# A nanobody against the helix and strands of an ADP-ribose pyrophosphatase

The surface covered in this study lay on an ADP-ribose pyrophosphatase from a Gammaproteobacteria bacterium. It took in a loop, the start of the helix that follows it, and neighbouring strands, offering a mix of acidic, polar and hydrophobic side chains.

Target sequence: MKYSIIKQAPLYKGFFELSAYELRHDLFAGGECPVITRELLDRKDASGILPYDPERDEVVLIEQFRIGAMRNETGPWLIEVIAGYQEPDENPEQLVMREAIEEADCTVTDLVPMCHYHSSPGSSNEIIHLFLGRTCSEGLGGIHGLAHEGEDIRVHVVSSDTAFKWLDSGRIDSGMAIIALQWFRLNRDKIRHKWLPDGDKNPSTI

Starting nanobody: QVQLVESGGGLVQVGGSLRLSCVVSGSDIDDFSTGWYRQAPGKRREMVADIISYGRLYYAGSVKGRFTISRDNAKKTSYLQMNNVKPEDTGVYYCRLLADEFYWGQGTQVTVSS

In silico complex, binder last:
Amino acid sequence: MKYSIIKQAPLYKGFFELSAYELRHDLFAGGECPVITRELLDRKDASGILPYDPERDEVVLIEQFRIGAMRNETGPWLIEVIAGYQEPDENPEQLVMREAIEEADCTVTDLVPMCHYHSSPGSSNEIIHLFLGRTCSEGLGGIHGLAHEGEDIRVHVVSSDTAFKWLDSGRIDSGMAIIALQWFRLNRDKIRHKWLPDGDKNPSTI
Amino acid sequence: QVQLVESGGGLVQVGGSLRLSCVVSGSDIDDFSTGWYRQAPGKRREMVADIISYGRLYYAGSVKGRFTISRDNAKKTSYLQMNNVKPEDTGVYYCRLLADEFYWGQGTQVTVSS
Repeated sequence: MKYSIIKQAPLYKGFFELSAYELRHDLFAGGECPVITRELLDRKDASGILPYDPERDEVVLIEQFRIGAMRNETGPWLIEVIAGYQEPDENPEQLVMREAIEEADCTVTDLVPMCHYHSSPGSSNEIIHLFLGRTCSEGLGGIHGLAHEGEDIRVHVVSSDTAFKWLDSGRIDSGMAIIALQWFRLNRDKIRHKWLPDGDKNPSTI
Repeated sequence: QVQLVESGGGLVQVGGSLRLSCVVSGSDIDDFSTGWYRQAPGKRREMVADIISYGRLYYAGSVKGRFTISRDNAKKTSYLQMNNVKPEDTGVYYCRLLADEFYWGQGTQVTVSS
């Protein structure tokens, strides 16, 4: 299956770059489509991390204003995972460890890759990488952000069960957070066995 | 059991070239990040180059334009082509696989001499 780009023209350049593409591609039944026009939002990749304290069974989430959610009757403050945009000299792992400190004062000691995916391939070339990160959640929480950059972040330290309730109720409706928490629910027992010593059981049964 | 074996290290003159190889056994590399890190004496281990899943490339600023990372998924091998080497490039080079956890090789010494 092949495609060809006939023309690419910028339409807007701001924080994002929007371009129009004239192209042709093969059809599944054979032959080529006519020349078509598609708009592409050319943007940086992003990475996100769900910090997890296995000893306390707690996760670290953030809450912030999101311009894309202004239609929400409950307001545009979304509960999300810690995330940021890729920088040229930084791989996804370095990015998420830095963002965890900057957004939540959260030191991550171990990483597990969850997945990577196209966020919206019909209109954007962004790829997102997700990680689980080991942390100690004691003393975390509160208000964070760089005042001179307009960042205002509320850090939520909650039990895994509370996070799953928020996921199931729709209180968490950010795509990164949904994917991360669904992955975490499926893998939580495996992660606890990997990160906790043998015999970390209810002490009252011993 | 996942094992990583680096090869191709050694002595190289300033401005010269060297190619490092890392063979992975016990795992595929197609869907995982494979990368190269280095450690100079008395310094922390630093990222040099990384190929993440789907093949996107990342480089440390100090090596960009001089080093090239690549991989052969069929041979389960990661490569680091080091060109125009500098004295600052001296150190132990480690191959790393990020799969269900971090896996590291034993390292290969690169020494840049004038």

All structures were computed, and every effect described rests on a model's assessment of the predicted interface, with nothing measured. Residues are numbered sequentially along each chain, without an antibody numbering scheme. Every change was in the binder, and each mutant was compared with the working design, the best one so far. The starting nanobody could not be placed reliably on the target, so its contacts were unknown.

## CDR3 and the other binding loops

The first mutant changed serine 33 to isoleucine in CDR1, tyrosine 58 to tryptophan in CDR2, and aspartate 100 to glutamate and phenylalanine 102 to proline in CDR3. When binding was modelled, the result was a loss relative to the working design. Its placement remained uncertain, and no single change could be blamed.

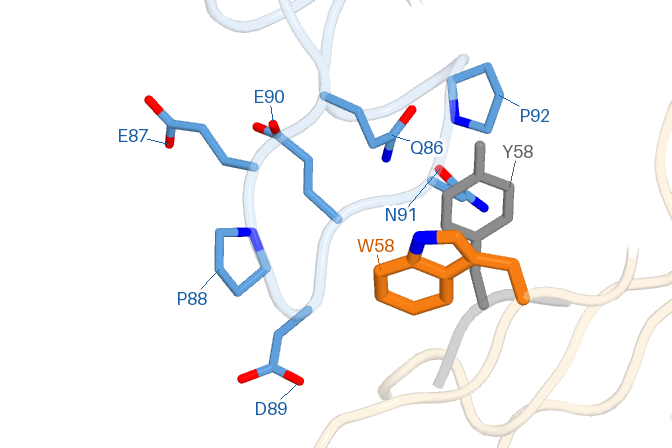
Tyrosine 58 to tryptophan is shown with target residues Gln86 to Pro92, with the old side chain gray, the new one orange and the target's residues blue. These views use one predicted model apiece and draw its polar contacts as dashes; the text follows the consensus of the predictions, so the two can differ.

Next came arginine 96 to leucine, at a CDR3 position with no known partner. In a word, the prediction was worse. No dependable pose emerged, though the loss suggested that a positive or polar side chain was useful here.

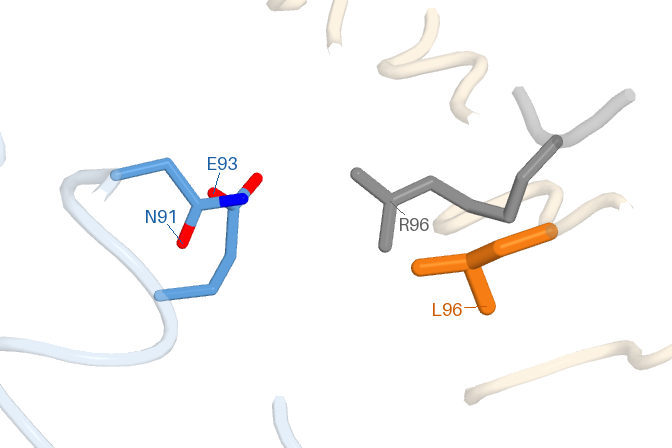
Arginine 96 to leucine is shown with the target's Asn91 and Glu93.

Phenylalanine 102 to leucine replaced a CDR3 ring whose contacts were also unknown. The computed outcome was a loss of binding. The pose stayed unresolved, but one possible reading was that a smaller aliphatic group could not stand in for a flat aromatic one.

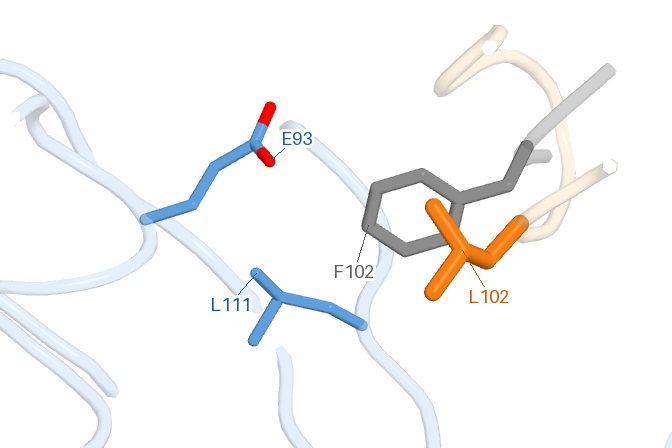
Phenylalanine 102 to leucine is shown with the target's Glu93 and Leu111.

## Along CDR2

Three CDR2 changes came together: isoleucine 52 to phenylalanine, serine 53 to glycine and arginine 56 to tyrosine. The model entered this mutant as a regression from the working design. It added rings, loosened the backbone and removed a charge, and without a trustworthy pose these effects could not be separated.

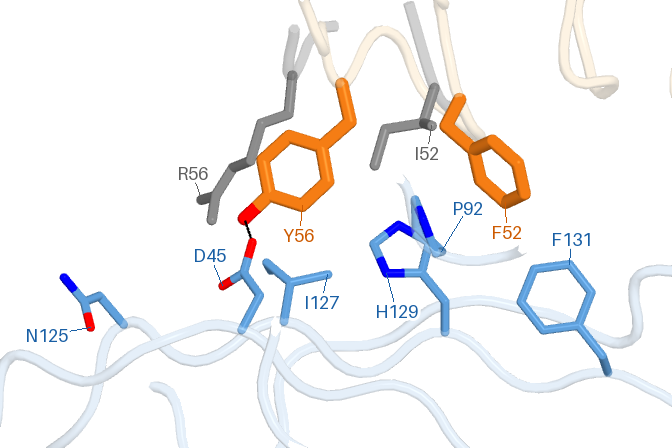
Arginine 56 to tyrosine and isoleucine 52 to phenylalanine are shown with target residues including Asp45, Pro92, Ile127 and His129.

Arginine 56 to tyrosine was then tried alone. This mutant was predicted to be a worse binder than the working design. Its position on the target was uncertain, but the isolated change hinted that the positive charge was worth keeping.

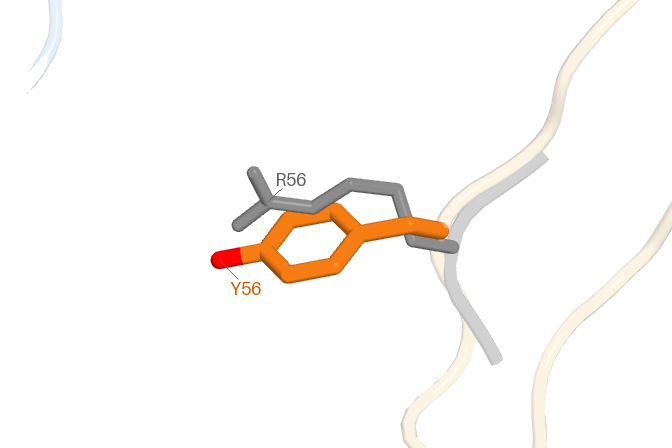
Arginine 56 to tyrosine is shown with the old binder laid onto the new pose and no target residue near enough to draw.

Another mutant combined aspartate 50 to leucine and serine 53 to tyrosine in CDR2 with leucine 98 to alanine and phenylalanine 102 to glycine in CDR3. Modelled binding fell below that of the working design. Trimming the CDR3 side chains may have removed useful hydrophobic surface, although there were no reliable contacts to confirm it.

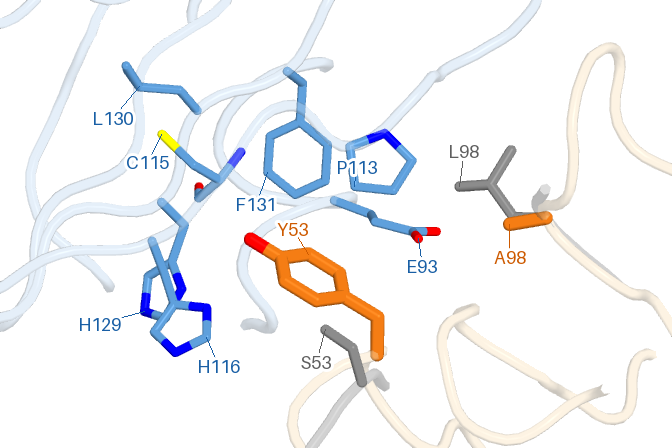
Serine 53 to tyrosine and leucine 98 to alanine are shown with target residues including Glu93, Pro113, His129 and Phe131, the old binder laid onto the new pose.

Aspartate 50 to glutamate, tyrosine 54 to aspartate and tyrosine 58 to leucine, all in CDR2, were joined by aspartate 100 to glycine in CDR3. The one-word forecast was worse. The mutant gave up aromatic rings and again found no settled pose, leaving the cause open.

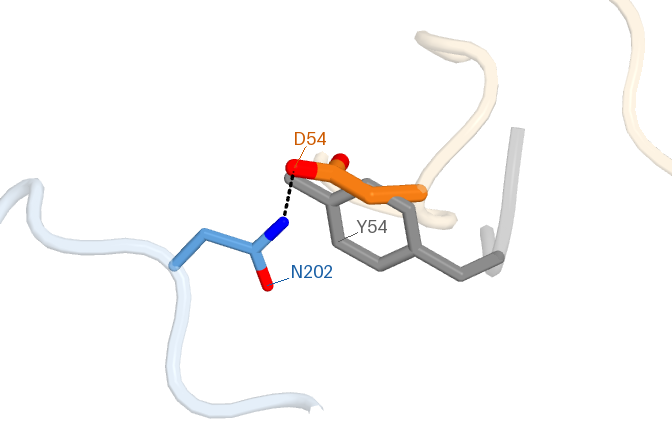
Tyrosine 54 to aspartate is shown with the target's Asn202, the old binder laid onto the new pose.

Tyrosine 58 to phenylalanine removed only a hydroxyl from a CDR2 residue with no known contacts. The predicted outcome was no real change in binding, and the working design kept its tyrosine. The hydroxyl seemed to matter little, though neither design could be placed with confidence.

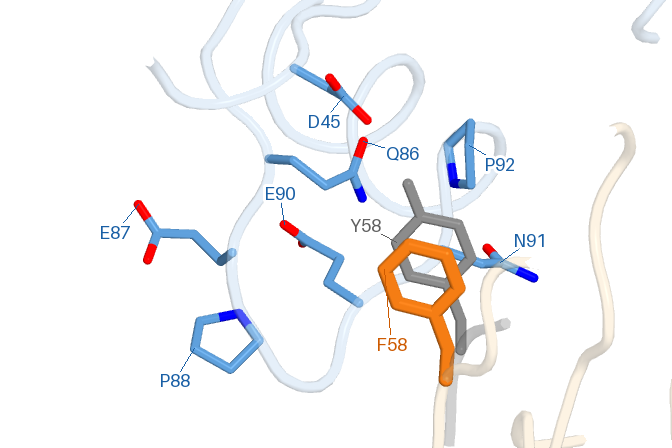
Tyrosine 58 to phenylalanine is shown with target residues including Pro88, Glu90, Asn91 and Pro92.

Serine 53 to tyrosine and tyrosine 54 to phenylalanine set aromatic rings side by side in CDR2. The calculation marked a step back from the working design. Added bulk or the missing hydroxyl at position 54 could have been responsible, and the uncertain pose did not say which.

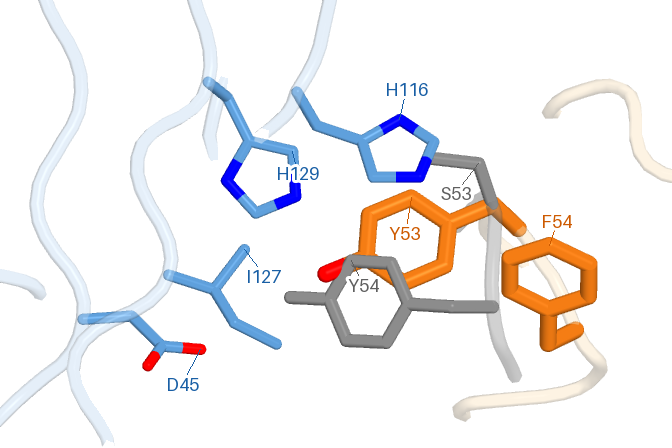
Tyrosine 54 to phenylalanine and serine 53 to tyrosine are shown with the target's Asp45, His116, Ile127 and His129.

## CDR2 and CDR3

Tyrosine 54 to phenylalanine was next paired with phenylalanine 102 to leucine. Against the target, this mutant was expected to bind less well than the working design. It too lacked a reliable pose, and since Leu102 had already lost ground alone, it revealed little about position 54.

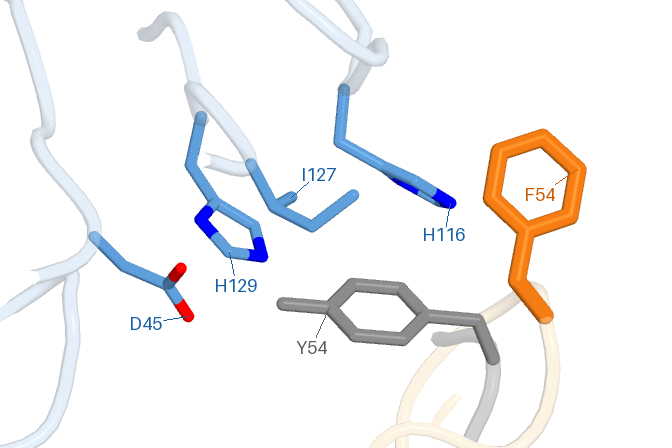
Tyrosine 54 to phenylalanine is shown with the target's Asp45, His116, Ile127 and His129.

Serine 53 to aspartate in CDR2 came with arginine 96 to leucine and leucine 98 to alanine in CDR3. The binding prediction showed a loss relative to the working design. No firm contacts explained it, though a more negative binder might suit a partly acidic surface poorly.

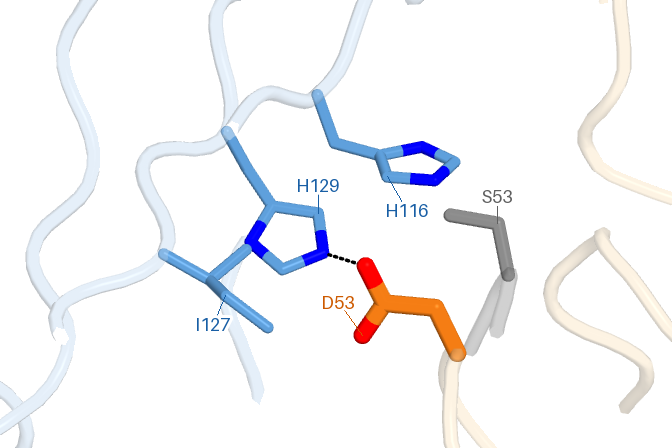
Serine 53 to aspartate is shown with the target's His116, Ile127 and His129.

Isoleucine 52 to asparagine in CDR2 was combined with leucine 98 to lysine and phenylalanine 102 to valine in CDR3. Summed up in a word, predicted binding was worse. Every change reduced hydrophobic surface, a plausible cost that could not be checked without a dependable pose.

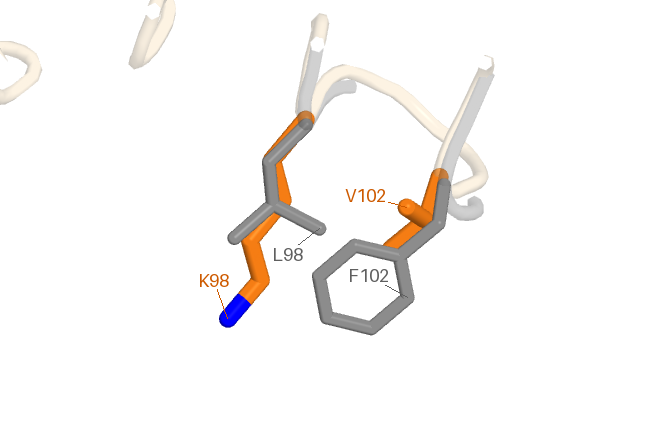
Phenylalanine 102 to valine and leucine 98 to lysine are shown with the old binder laid onto the new pose and no target residue within drawing range.

Aspartate 50 to arginine and tyrosine 59 to arginine in CDR2 accompanied leucine 98 to tyrosine in CDR3. The modelled outcome was weaker binding. The placement stayed doubtful, so adding positive charge was apparently not enough in this combination. The starting sequence was still the working design.

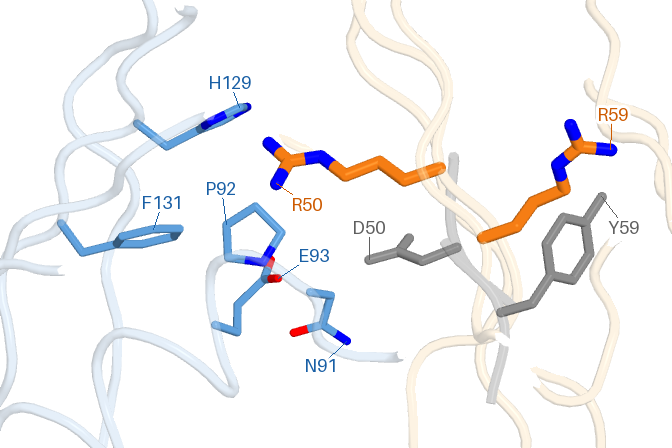
Aspartate 50 to arginine and tyrosine 59 to arginine are shown with the target's Asn91, Pro92, Glu93, His129 and Phe131.

Isoleucine 52 to leucine moved a side-chain branch at a CDR2 position with no known partner. The model registered a large improvement on the working design, and the change was carried forward. The nanobody now had a credible pose, with Leu52 resting against the target's Pro92. Leucine is as large and hydrophobic as isoleucine but branches farther from the backbone, which may have let the loop settle against the proline ring. Shape seemed to matter, consistent with the losses of the mutants containing Phe52 or Asn52, though those carried other changes too.

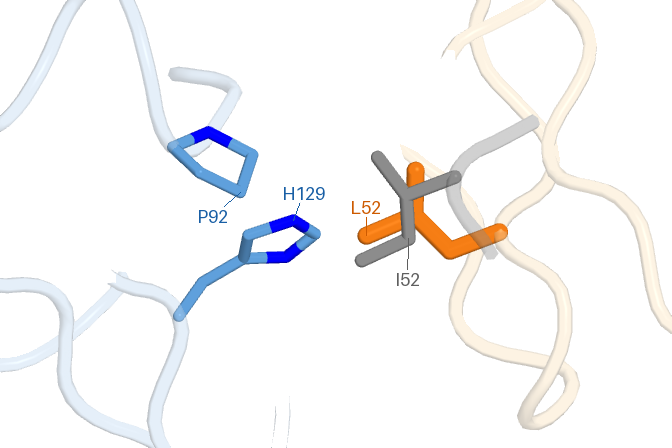
Isoleucine 52 to leucine is shown with the target's Pro92 and His129.

Arginine 96 to lysine and phenylalanine 102 to tyrosine were then made together in CDR3. Arg96 had formed a salt bridge with the target's Glu93, while Phe102 had lain against the target's Glu93, Leu111, Pro113 and Phe131. This mutant was predicted to be a better binder than the working design, and both changes were kept.

Lys96 preserved the salt bridge. Tyr102 gave up Pro113 and Phe131 but still packed against Glu93 and Leu111, and it added a hydrogen bond to Glu93. Elsewhere, the binder's Ser33 gained a hydrogen bond to Glu93 as its Tyr37 lost one, and its Met47 and Leu52 reached the target's Glu90 and His129, respectively. A better arrangement of donors around the glutamate was a likely reason, though neither change was isolated. These contacts also suggested why leucine, lacking both charge and ring, had fared poorly at either position.

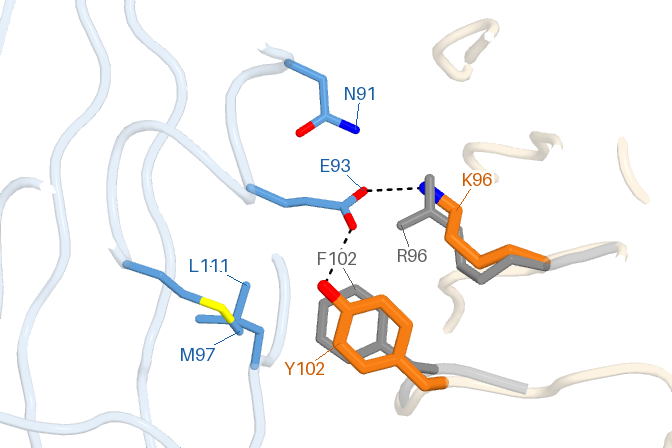
Phenylalanine 102 to tyrosine and arginine 96 to lysine are shown with the target's Asn91, Glu93, Met97 and Leu111, the old binder laid onto the new pose.

## CDR1 and its neighbours

Aspartate 30 to asparagine, phenylalanine 32 to tyrosine and threonine 34 to leucine in CDR1 came with arginine 56 to lysine in CDR2. The CDR1 residues had made no steady contact, while Arg56 had a salt bridge to the target's Asp45. Computed binding showed a gain over the working design, and all four changes were retained.

The new CDR1 residues still had no lasting partners. Lys56 kept the salt bridge, which the uncharged tyrosine tried earlier could not have made. The binder's Asp50 came to rest against the target's Asn91, and the backbone of its Gly61 lost a hydrogen bond to the target's Asp89. These small shifts did not clearly explain the gain.

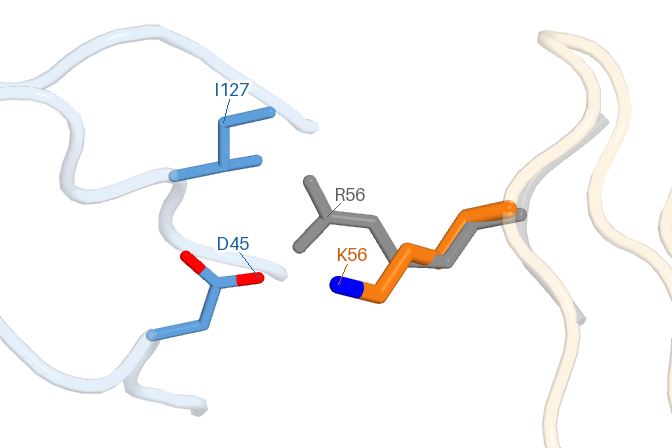
Arginine 56 to lysine is shown with the target's Asp45 and Ile127.

Isoleucine 29 to glutamate and aspartate 31 to tyrosine in CDR1 were combined with leucine 57 to lysine in CDR2. None of the old residues had touched the target consistently. In a word, the prediction was better, and this mutant became the working design.

The replacements made no steady contacts either, but the binder's Tyr32 now packed against the target's Pro113 and Phe131 and hydrogen-bonded to its His129. Packing was lost between the binder's Asp50, Leu52 and Glu101 and the target's Asn91, His129 and Lys194, respectively. The changes may have acted indirectly, reshaping CDR1 so that an existing ring could reach the strands, but none could be credited individually.

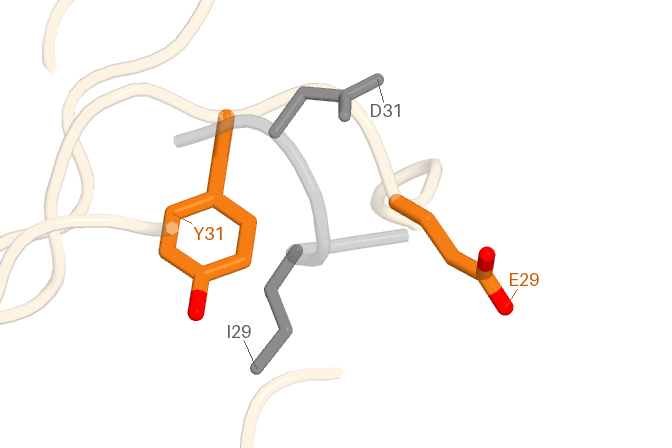
Isoleucine 29 to glutamate and aspartate 31 to tyrosine are shown with no target residue close enough to draw.

Tyrosine 32 to leucine in CDR1, aspartate 50 to alanine and tyrosine 58 to lysine in CDR2, and lysine 96 to aspartate in CDR3 were tried together. Tyr32 had held the strand contacts just described. Asp50 had hydrogen-bonded to the target's Asn91 while sitting near the like charge of its Glu93. Tyr58 had packed against the target's Asn91 and Pro92, and Lys96 had paired with Glu93.

The predicted outcome was a large loss of binding, and the changes were discarded. The mutant could no longer be placed reliably. Asp96 would be expected to repel Glu93, and the loss of aromatic packing probably added to the damage. Any benefit from removing the charge of Asp50 was hidden.

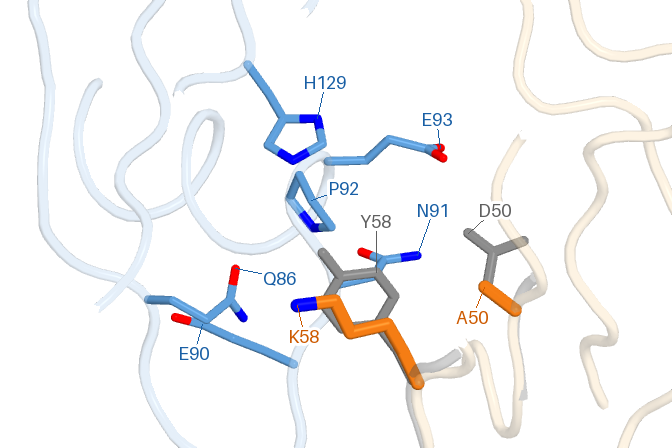
Tyrosine 58 to lysine and aspartate 50 to alanine are shown with target residues including Asn91, Pro92, Glu93 and His129, the mutant laid onto the earlier design's pose.

## What this surface wants from a binder

The best design was the working design that gained Glu29, Tyr31 and Lys57. It also carried Asn30, Tyr32, Leu34, Leu52, Lys56, Lys96 and Tyr102, had a confidently modelled interface, and was predicted to bind far better than the start.

Final nanobody: QVQLVESGGGLVQVGGSLRLSCVVSGSDENYYSLGWYRQAPGKRREMVADILSYGKKYYAGSVKGRFTISRDNAKKTSYLQMNNVKPEDTGVYYCKLLADEYYWGQGTQVTVSS

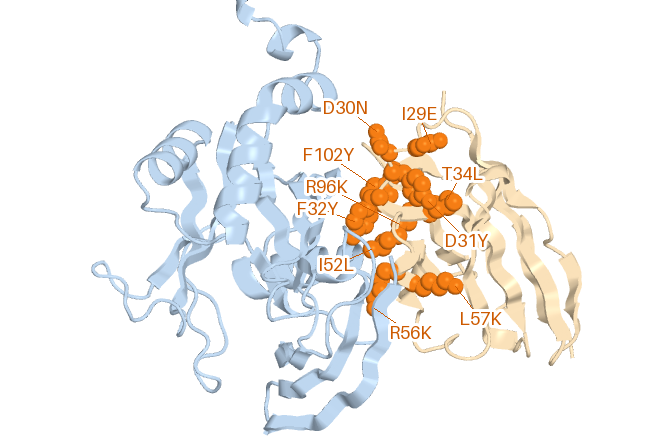
The whole final complex is shown with the target pale blue, the binder pale orange and the side chains that differ from the start as orange spheres.

The predictions favored surrounding the target's Glu93 with a positive charge and hydrogen-bond donors. The binder's Lys96, Ser33 and Tyr102 supplied these, while its Leu98 packed against the target's Glu93 and Pro113. On the strands they favored tyrosines, which can both pack and hydrogen-bond: Tyr32 against the target's Pro113, His129 and Phe131, Tyr54 against its His116, Ile127 and His129, and Tyr102 against its Leu111.

Around the target's loop, the binder's Tyr58 covered Asn91 and Pro92, and its Asp50 hydrogen-bonded to Asn91. The framework contributed too, with Tyr37 bonding to the target's Asn91, Met47 packing on its Glu90, Asn91 and Gln94, and Lys64 pairing with its Asp89. The backbone of the binder's Asp100 bonded to the target's Lys194.

The predictions also favored leucine at binder position 52, the one change shown to help by itself, and a positive residue at 56, although neither was among the final model's steady contacts. They argued against removing the positive charge at 56 or 96 and against trading the ring at 102 for a smaller side chain. Less firmly, since those changes came only in groups, they argued against giving up the rings at 32, 54 and 58.